Tuning a nanobody against a Facklamia single-strand binding protein

The target is a member of the single-strand binding protein family from Facklamia, possibly just one domain of it.

Target sequence: MSEKFQYKGQVSYQKIIKASDPTLVLFKLKLIDHPLNPTNLIGKEFTALIARKALTFMFEVIIGDYILIYGHFNAKNQFITEKYLIEKRMPRSYEKIIKQLPPHKNL

The site lies mostly on the target's strands, taking in Lys83 through Glu87 along with Gln6, Lys8 and Tyr70. A helix supplies Glu60, and loops add Pro35, Leu36, Arg52 and Arg89.

The binder is a nanobody, which starts as: EVQLVESGGGLVQPGGSLRLSCTASGMISSIFRMGWYRQAPGNQRELAATITKGGRTYYADSVKGRFTISRDKNTVYLQMNSLKPEDTAVYYCHLIDDTGGSKLAEYWGQGTQVTVSS

Co-folded model of the target and the binder:
Amino acid sequence: MSEKFQYKGQVSYQKIIKASDPTLVLFKLKLIDHPLNPTNLIGKEFTALIARKALTFMFEVIIGDYILIYGHFNAKNQFITEKYLIEKRMPRSYEKIIKQLPPHKNL
Amino acid sequence: EVQLVESGGGLVQPGGSLRLSCTASGMISSIFRMGWYRQAPGNQRELAATITKGGRTYYADSVKGRFTISRDKNTVYLQMNSLKPEDTAVYYCHLIDDTGGSKLAEYWGQGTQVTVSS
């Protein structure tokens, strides 16, 4: 029985890294200042994987969202997400607009 | 649908104690975590204390040693000792329910006022 851990952070990256058997998503969190996070990891990038319902995660969670994750480290010391909660959502339209804004100013 | 009912808030002098309680009812599957957040005027809501399904506890640095969280089934308690004026806030009960999927469900109480004043 592996030990379980929880982390809270803001999503900074996500990508489907395996398309099937099973679908695997890699995502990254910038860990926030919160008692659930180890003090030495606050503000740092944390990399995690999710396989169960990975496509659902990819569609429901976007960069900028604040999420809680719960899971375990596998034998390769990769974090495997078992449960997640979206605690604060970026506006979906606003997030898309910001990412699509062309850089039109070199000042 | 889940309801959270808080009680135990009030006015207390500095150095005093209060005990908050919160009972969860309704369509609860499996309590993943319960806890207390607080919000003072002009501030963001912040964690005060939380307790996991397995009984592991976490506290904000500002309350460590003074506050004790405990849980009995669907009821969570916060024993607040050595209260300070800076503990004045609305305290919100927080529940995370595990419905069996990968996505957890979150619920909040209405809040109970705690005022620490001489």
């Amino acid at each position: 029985m592996s030990e379980k851990f929880q982390y809270k952070g803001q999503v900074s990256y996500q990508k489907i890294i395996k398309a099937s058997d099973p679908t695997l998503v890699l995502f990254k969190l910038k860990l926030i200042d919160h008692p659930l996070n180890p003090t030495n990891l606050i503000g740092k990038e944390f990399t995690a994987l999710i396989a169960r319902k990975a496509l659902t995660f990819m569609f429901e969670v976007i960069i900028g969202d604040y999420i809680l994750i719960y899971g375990h480290f596998n034998a390769k010391n990769q974090f495997i997400t078992e449960k997640y909660l979206i605690e604060k959502r970026m506006p979906r339209s606003y997030e898309k607009i910001i990412k699509q804004l062309p850089p039109h100013k070199n000042l | 649908e889940v309801q959270l009912v808080e009680s135990g808030g009030g006015l207390v002098q500095p150095g005093g104690s209060l005990r908050l309680s919160c009972t969860a009812s309704g369509m609860i599957s499996s309590i993943f975590r319960m806890g207390w957040y607080r919000q003072a005027p002009g501030n963001q809501r912040e964690l005060a204390a939380t307790i996991t399904k397995g009984g592991r506890t976490y506290y904000a640095d500002s309350v460590k040693g003074r506050f004790t969280i405990s849980r009995d089934k669907n009821t969570v308690y916060l024993q607040m000792n050595s209260l300070k004026p800076e503990d004045t806030a609305v305290y919100y009960c927080h529940l995370i329910d595990d419905t069996g999927g990968s996505k957890l469900a979150e619920y909040w109480g209405q809040g109970t006022q705690v005022t620490v004043s001489s």

Numbering runs sequentially along each chain and follows no antibody scheme. Each candidate is built from the best design so far, called the reference, and compared with it. All structures and outcomes here are computed predictions about the interface, not measurements.

1. Is swapping Arg56 to Asp and Glu106 to Arg an improvement or a regression? The binder's Arg56, in the CDR2 loop, grazes target Glu3 and Lys4, while Glu106, in CDR3, rests on target Leu85 near the like-charged Glu87. The prediction is a regression. Arg106 keeps the Leu85 contact and hydrogen-bonds to the Glu87 backbone, but Asp56 has no lasting partner. These contacts don't readily explain the loss.

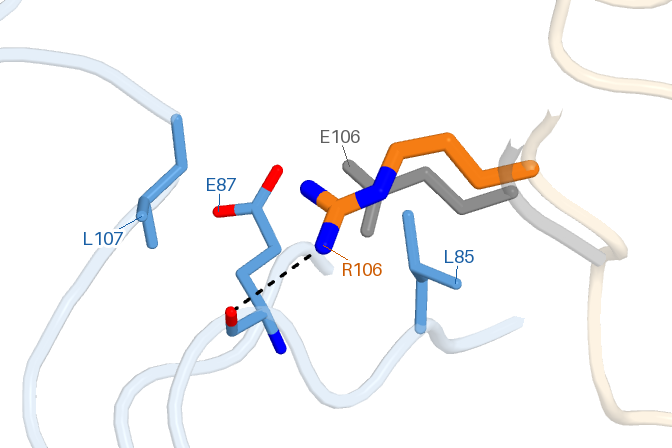
Glu106 to Arg beside target Leu85 and Glu87, with the old side chain gray, the new one orange and target residues blue. Only one of the repeated predictions is pictured each time, with dashes for its possible hydrogen bonds; a bond that most other predictions lack is treated as absent in the text.

2. Keep, cut or indifferent: Thr52 to Ser with Leu104 to Gly? The binder's Thr52, in CDR2, brushes target Gln6. Leu104, in CDR3, lies against target Lys83, Tyr84 and Leu85 and shares a backbone hydrogen bond with Tyr84. Cut; predicted binding falls sharply, and the nanobody can't be placed reliably. Glycine removes a hydrophobic side chain and loosens the backbone, which plausibly matters more than trimming Thr52.

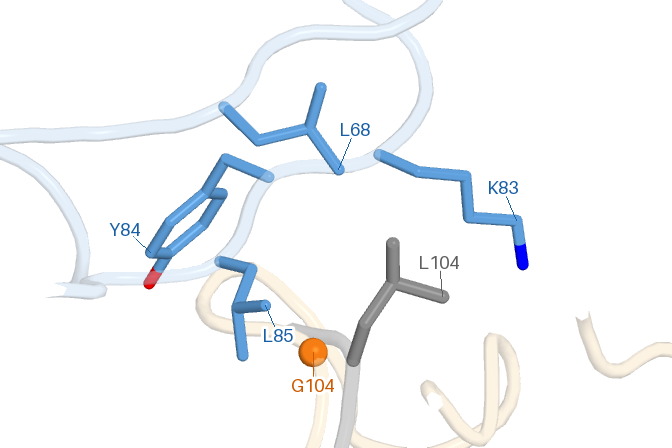
Leu104 to Gly, overlaid on the reference pose, with target Lys83, Tyr84 and Leu85.

3. What happens to binding with Ser102 to Gly and Leu104 to Met? Both original CDR3 residues touch target Tyr84 and pair with its backbone. Binding is predicted to go down, and the arrangement of the complex becomes uncertain. Methionine is still hydrophobic, but both swaps add flexibility where backbone pairing probably needs a steady loop.

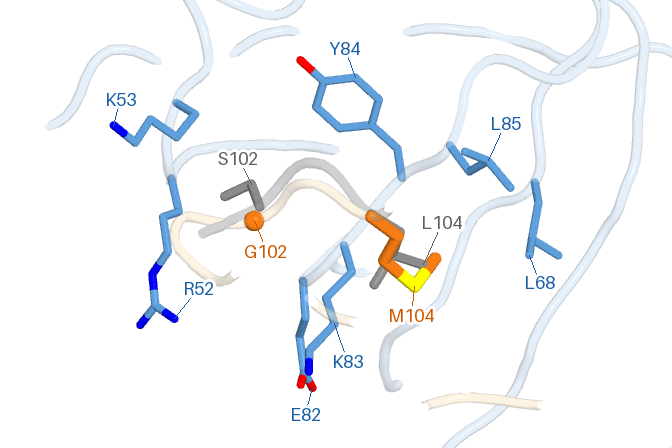
Ser102 to Gly and Leu104 to Met near target Arg52, Lys83, Tyr84 and Leu85.

4. Do Phe32 to Tyr and Gly101 to Ser make a better binder than the reference? Phe32, in CDR1, leans on target Tyr70, and the backbone of Gly101, in CDR3, hydrogen-bonds to target Lys83. No, the predicted binder is far poorer, with no dependable docking. The added hydroxyl may crowd the ring's surroundings, or serine may resist a turn that glycine allows.

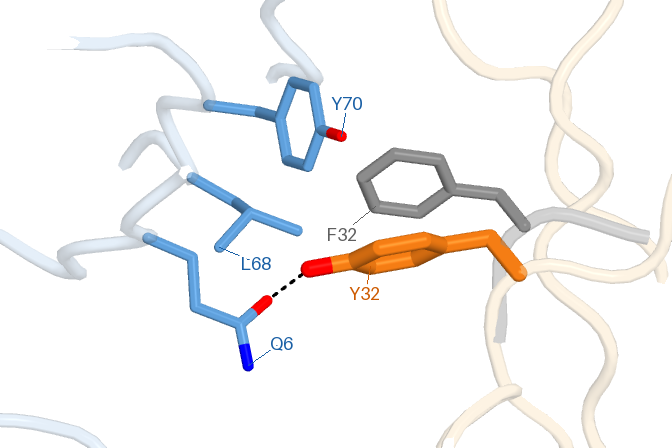
Phe32 to Tyr with target Gln6, Leu68 and Tyr70.

5. Does Tyr58 to Ile with Leu104 to Asn count as a gain of binding? Tyr58, in CDR2, touches target Leu36, while Leu104 covers the target strand around Tyr84. No, it brings a large predicted loss and an unsettled complex. Asparagine is close to leucine in size but polar, so it probably suits that nonpolar contact poorly. Losing the Tyr58 ring may also hurt.

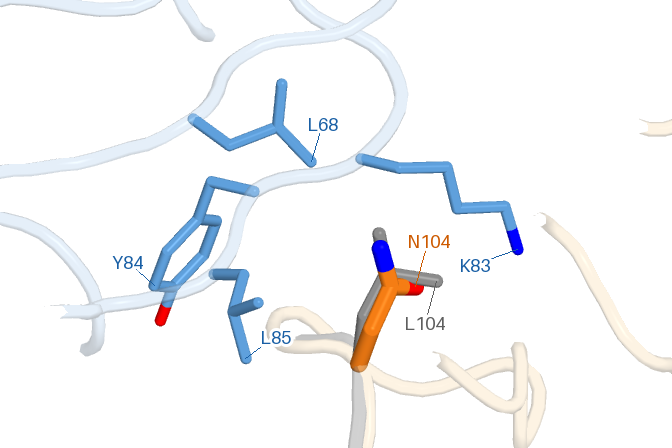
Leu104 to Asn, overlaid on the reference pose, with target Lys83, Tyr84 and Leu85.

6. Are Tyr59 to Ile and Ser102 to Asp a step forward or back? Tyr59, in CDR2, only skims target Pro35, whereas Ser102 pairs with target Tyr84. The prediction is a long step back, with no trustworthy geometry. One possible cause is the negative charge that aspartate brings near target Glu82.

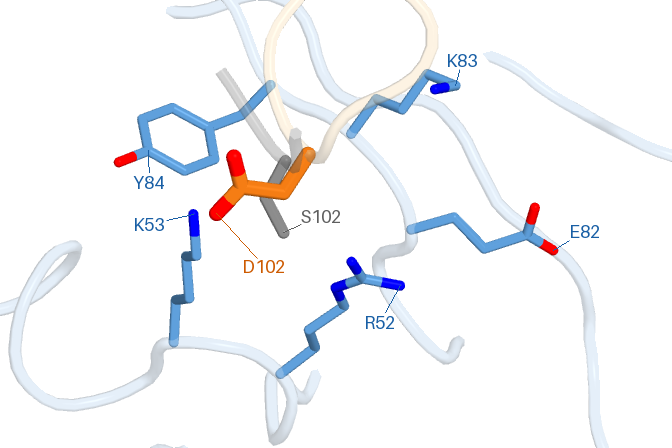
Ser102 to Asp among target Arg52, Glu82 and Tyr84.

7. What's the call on Tyr58 to Glu and Ser102 to Gly? The old residues sit against target Leu36 and Tyr84, respectively. Cut; modelled binding is much worse, and the nanobody's position is unclear. A charged glutamate is an unlikely partner for leucine, and glycine may again slacken CDR3.

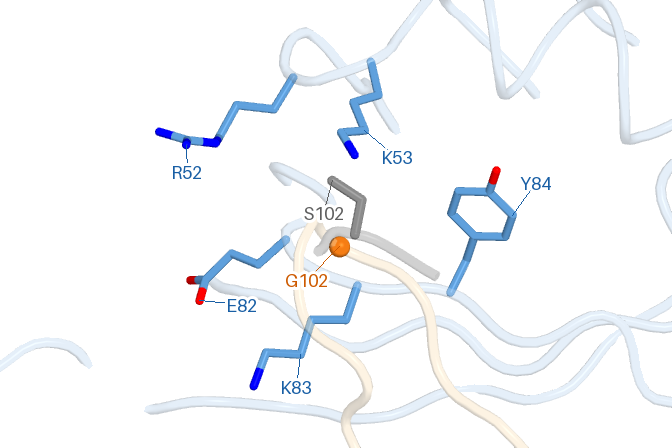
Ser102 to Gly among target Arg52, Lys83 and Tyr84.

8. Where does binding go with Arg33 to Leu and Arg56 to Asp? Arg33, in CDR1, hydrogen-bonds to target Gln6 and touches Leu36, while Arg56 sits at the fringe of the interface. It is expected to drop steeply, and no convincing complex emerges. Leucine's side chain can't hydrogen-bond to Gln6, which may matter, although Asp56 also appears in the unsuccessful first candidate.

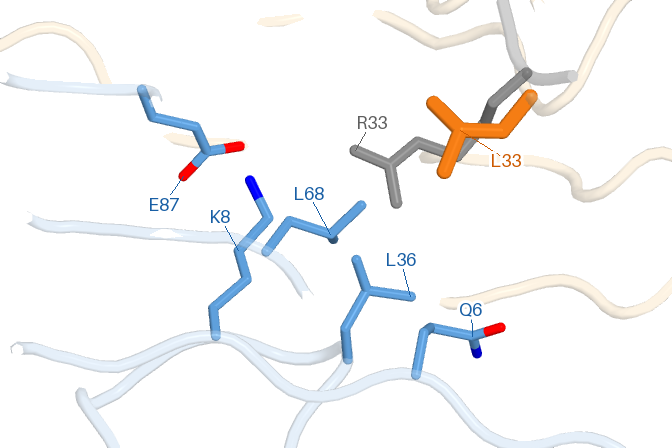
Arg33 to Leu with target Gln6, Lys8 and Leu36.

9. Is the nanobody better with Phe32 to Leu and Arg56 to Asp? Phe32 meets target Tyr70, and Arg56 just reaches target Glu3 and Lys4. No, it is predicted to bind far more poorly, in a doubtful orientation. Leucine may be a weak substitute for ring-to-ring contact, but its effect can't be separated from that of Asp56.

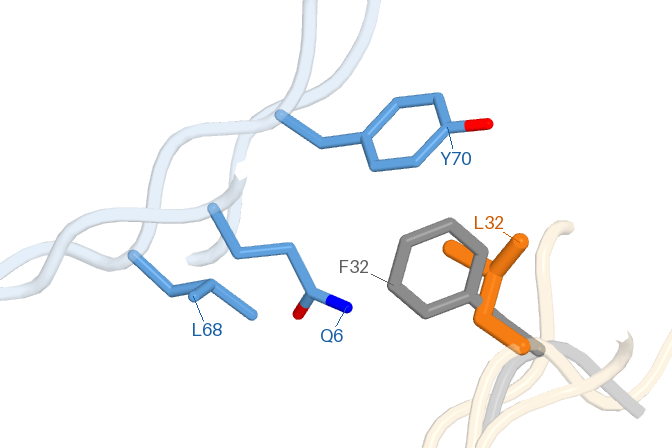
Phe32 to Leu, overlaid on the reference pose, with target Gln6, Leu68 and Tyr70.

10. Is there binding to gain from Ala105 to Asn and Glu106 to Gln? In CDR3, Ala105 grazes target Leu85, and Glu106 rests on it near target Glu87. Yes, predicted binding improves, and both swaps enter the reference. Asn105 remains a glancing contact, while Gln106 stays on Leu85 and hydrogen-bonds to the Glu87 backbone. The neutral amide probably relieves repulsion between two acids, though Asn105 may contribute.

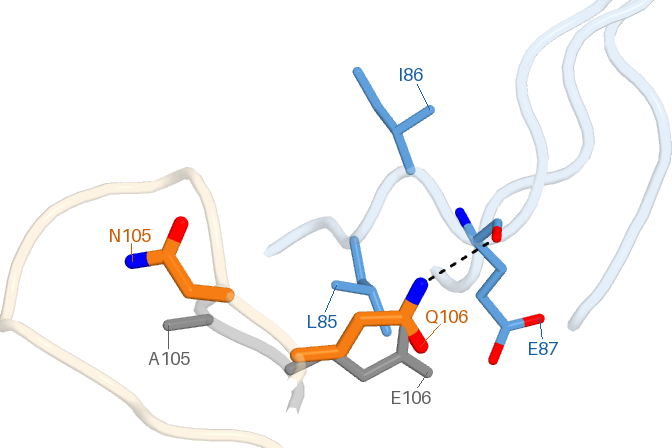
Ala105 to Asn and Glu106 to Gln along target Leu85, Ile86 and Glu87.

11. Improvement or regression: Phe32 to Tyr with Asn105 to Ile? Phe32 lies against target Tyr70, and Asn105 hardly meets target Leu85. This is a large predicted regression. Both new residues keep those contacts, though the binder's Arg33 slips off target Leu36. So modest a change leaves the size of the drop unexplained.

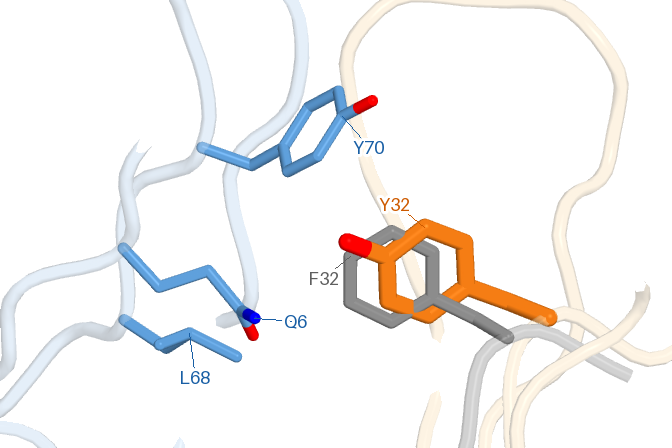
Phe32 to Tyr beside target Gln6, Leu68 and Tyr70.

12. Should Thr52 to Leu and Lys103 to Trp stay or go? The binder's Thr52 brushes target Gln6. Lys103, in CDR3, lies against target Glu60 and Tyr84 and forms a salt bridge with Glu60. They go; computed binding worsens greatly, and the fit is no longer well defined. Tryptophan can't supply the salt bridge, and either larger side chain may be hard to accommodate.

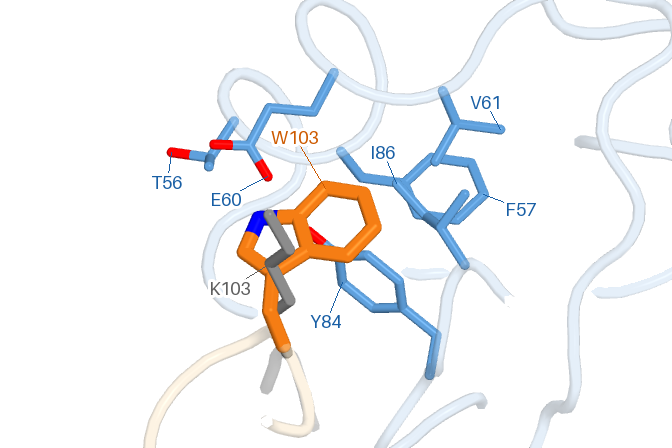
Lys103 to Trp, overlaid on the reference pose, with target Phe57, Glu60 and Tyr84.

13. How does binding respond to Phe32 to Pro and Ser102 to Ile? Phe32 contacts target Tyr70, and in this reference Ser102 hydrogen-bonds to the backbones of target Arg52 and Tyr84. Predicted binding plunges, leaving the placement uncertain. Proline removes the aromatic ring and may distort CDR1, while isoleucine puts a branched, nonpolar group in what looks like a polar spot.

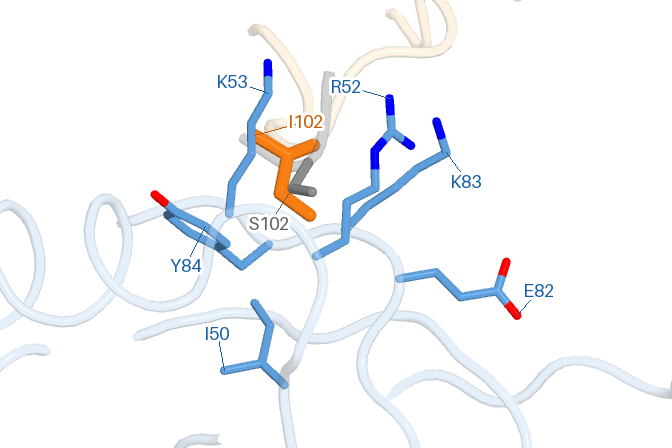
Ser102 to Ile among target Ile50, Arg52 and Tyr84.

14. Does a candidate with Lys53 to Arg and Ser102 to Asn beat the reference? The binder's Lys53, in CDR2, has no regular target partner, while Ser102 links target Arg52 and Tyr84. Yes, it is the better predicted binder, and both swaps carry forward. Arg53 is also unpartnered, Asn102 keeps serine's contacts, and the binder's Arg33 leaves target Leu36. Asparagine's longer polar side chain may fit more comfortably, but the contacts show no clear cause.

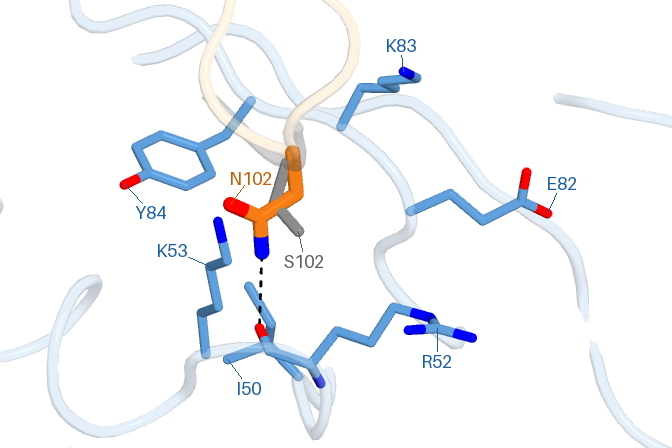
Ser102 to Asn among target Ile50, Arg52 and Tyr84.

15. Should Asn102 to Ser with Lys103 to Gln be considered a gain? Asn102 engages target Arg52 and Tyr84, and Lys103 pairs its charge with target Glu60. No, the predicted loss is large. Ser102 retains only the backbone bond to Tyr84, and Gln103 touches Tyr84 without the salt bridge. Since serine serves in earlier references, the missing positive charge is the likelier main cause.

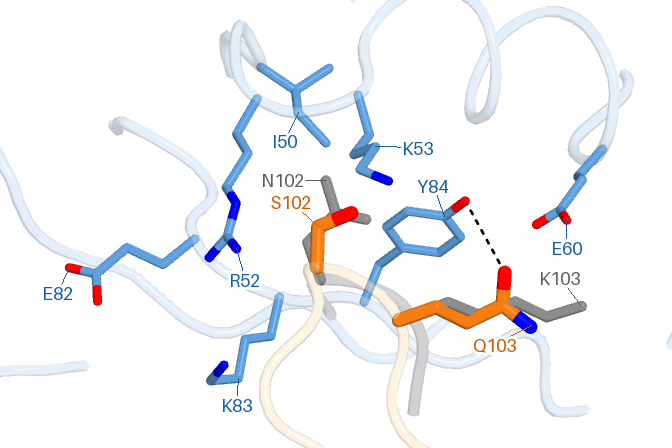
Asn102 to Ser and Lys103 to Gln with target Arg52, Glu60 and Tyr84.

16. Do Leu104 to Phe and Gln106 to Glu move the design forward or backward? Leu104 nestles against target Lys83 through Leu85, and Gln106 touches Leu85 and bonds to the Glu87 backbone. Far backward, by prediction, with no reliable picture of the complex. Phenylalanine may be too bulky, and glutamate presumably restores the repulsion with Glu87.

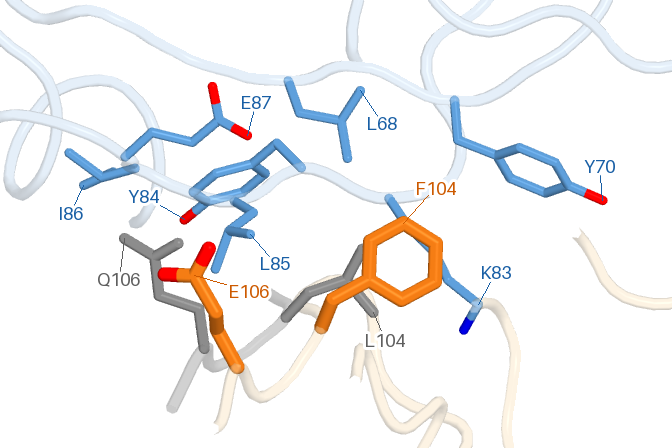
Leu104 to Phe and Gln106 to Glu with target Tyr70, Tyr84, Leu85 and Glu87.

17. Keep, cut or shrug at Arg33 to Glu and Lys103 to Arg? Arg33 hydrogen-bonds to target Gln6. Lys103 bridges to target Glu60 and touches Tyr84, with the like-charged Arg89 nearby. Keep; predicted binding improves greatly, making this the reference. Both new residues hold the same partners. Arginine's broad charged group may engage Glu60 better, and Glu33 may suit the neighborhood of target Lys8, but neither swap is tested alone.

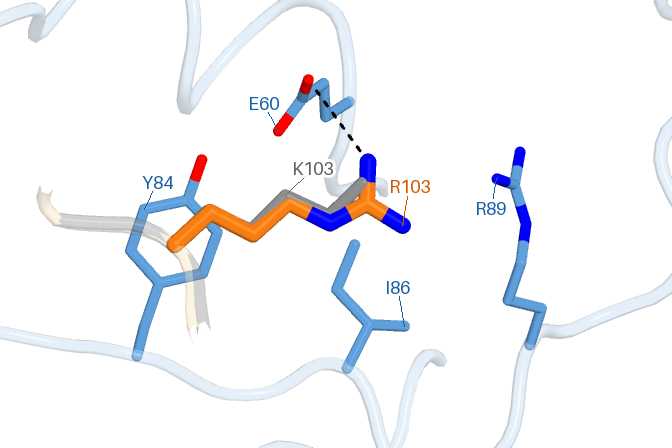
Lys103 to Arg with target Glu60, Tyr84 and Arg89.

18. What do Arg103 to Lys and Asn105 to Pro do to binding? Arg103 contacts target Glu60 and Tyr84, while Asn105 skims target Leu85. Modelled binding falls a long way. Lys103 keeps the salt bridge, but Pro105 loses touch with the target, Leu104 leaves Leu85, and Gln106 loses its bond to Glu87. A new hydrogen bond from binder Arg53 to target Tyr70 doesn't compensate. Proline probably bends this stretch of CDR3, and giving up arginine may add to the cost.

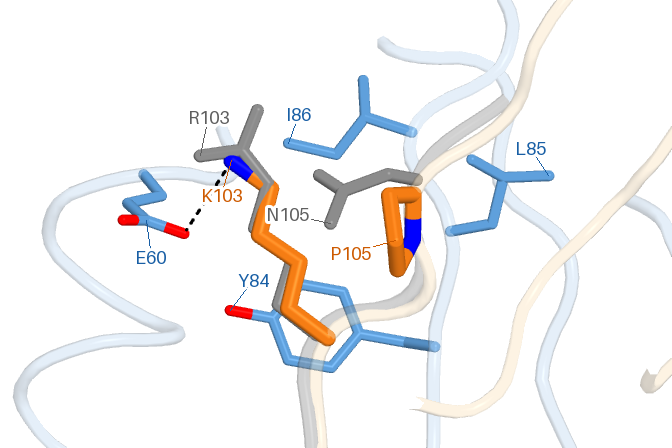
Arg103 to Lys and Asn105 to Pro with target Glu60, Tyr84 and Leu85.

19. Would Phe32 to Tyr and Leu104 to Ile give a better binder? Phe32 now touches target Gln6 and Tyr70, and Leu104 still spans target Lys83 through Leu85. No, the prediction is a much poorer one that can't be docked with confidence. Isoleucine branches closer to the backbone and may fit the strand badly, but Tyr32, present in two earlier large losses, is equally suspect.

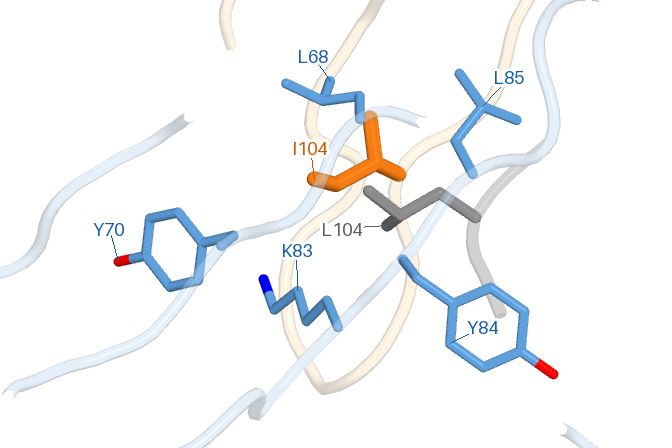
Leu104 to Ile with target Lys83, Tyr84 and Leu85.

The best design overall is candidate 17, predicted to bind far better than the start. It carries Arg33 to Glu, Lys53 to Arg, Ser102 to Asn, Lys103 to Arg, Ala105 to Asn and Glu106 to Gln.

Final sequence: EVQLVESGGGLVQPGGSLRLSCTASGMISSIFEMGWYRQAPGNQRELAATITRGGRTYYADSVKGRFTISRDKNTVYLQMNSLKPEDTAVYYCHLIDDTGGNRLNQYWGQGTQVTVSS

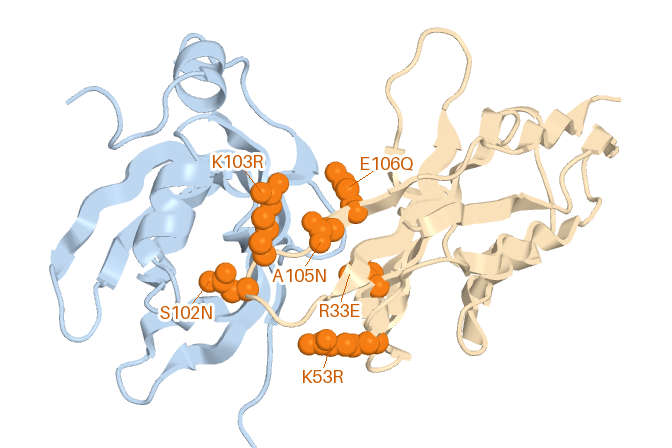
The final complex, with the target pale blue, the binder pale orange and side chains that differ from the start as orange spheres.

What does this target want from a binder? Every candidate changes two residues, so preferences at single positions are inferences. The predictions favor a CDR3 laid along the target strand from Lys83 to Glu87, with binder positions 102 and 104 pairing with the Tyr84 backbone. They favor a neutral polar residue such as asparagine at 102, a positive charge at 103 for target Glu60 (arginine in the best design), leucine at 104, and glutamine at 106 beside target Glu87. The binder's Asp98 salt bridge to target Lys83 and its Ile96 contact with target Leu85 appear in both the starting and final designs, though neither is tested.

Outside CDR3, the predictions favor keeping binder Phe32 against target Tyr70, binder Tyr58 against target Pro35 and Leu36, and a side chain at 33 that can hydrogen-bond to target Gln6. They disfavor candidates that replace Phe32 or Leu104, even conservatively, or that remove the charge at 103. The same goes for those with glycine, aspartate or isoleucine at 102, proline or isoleucine at 105, or an acid at 56 or 106.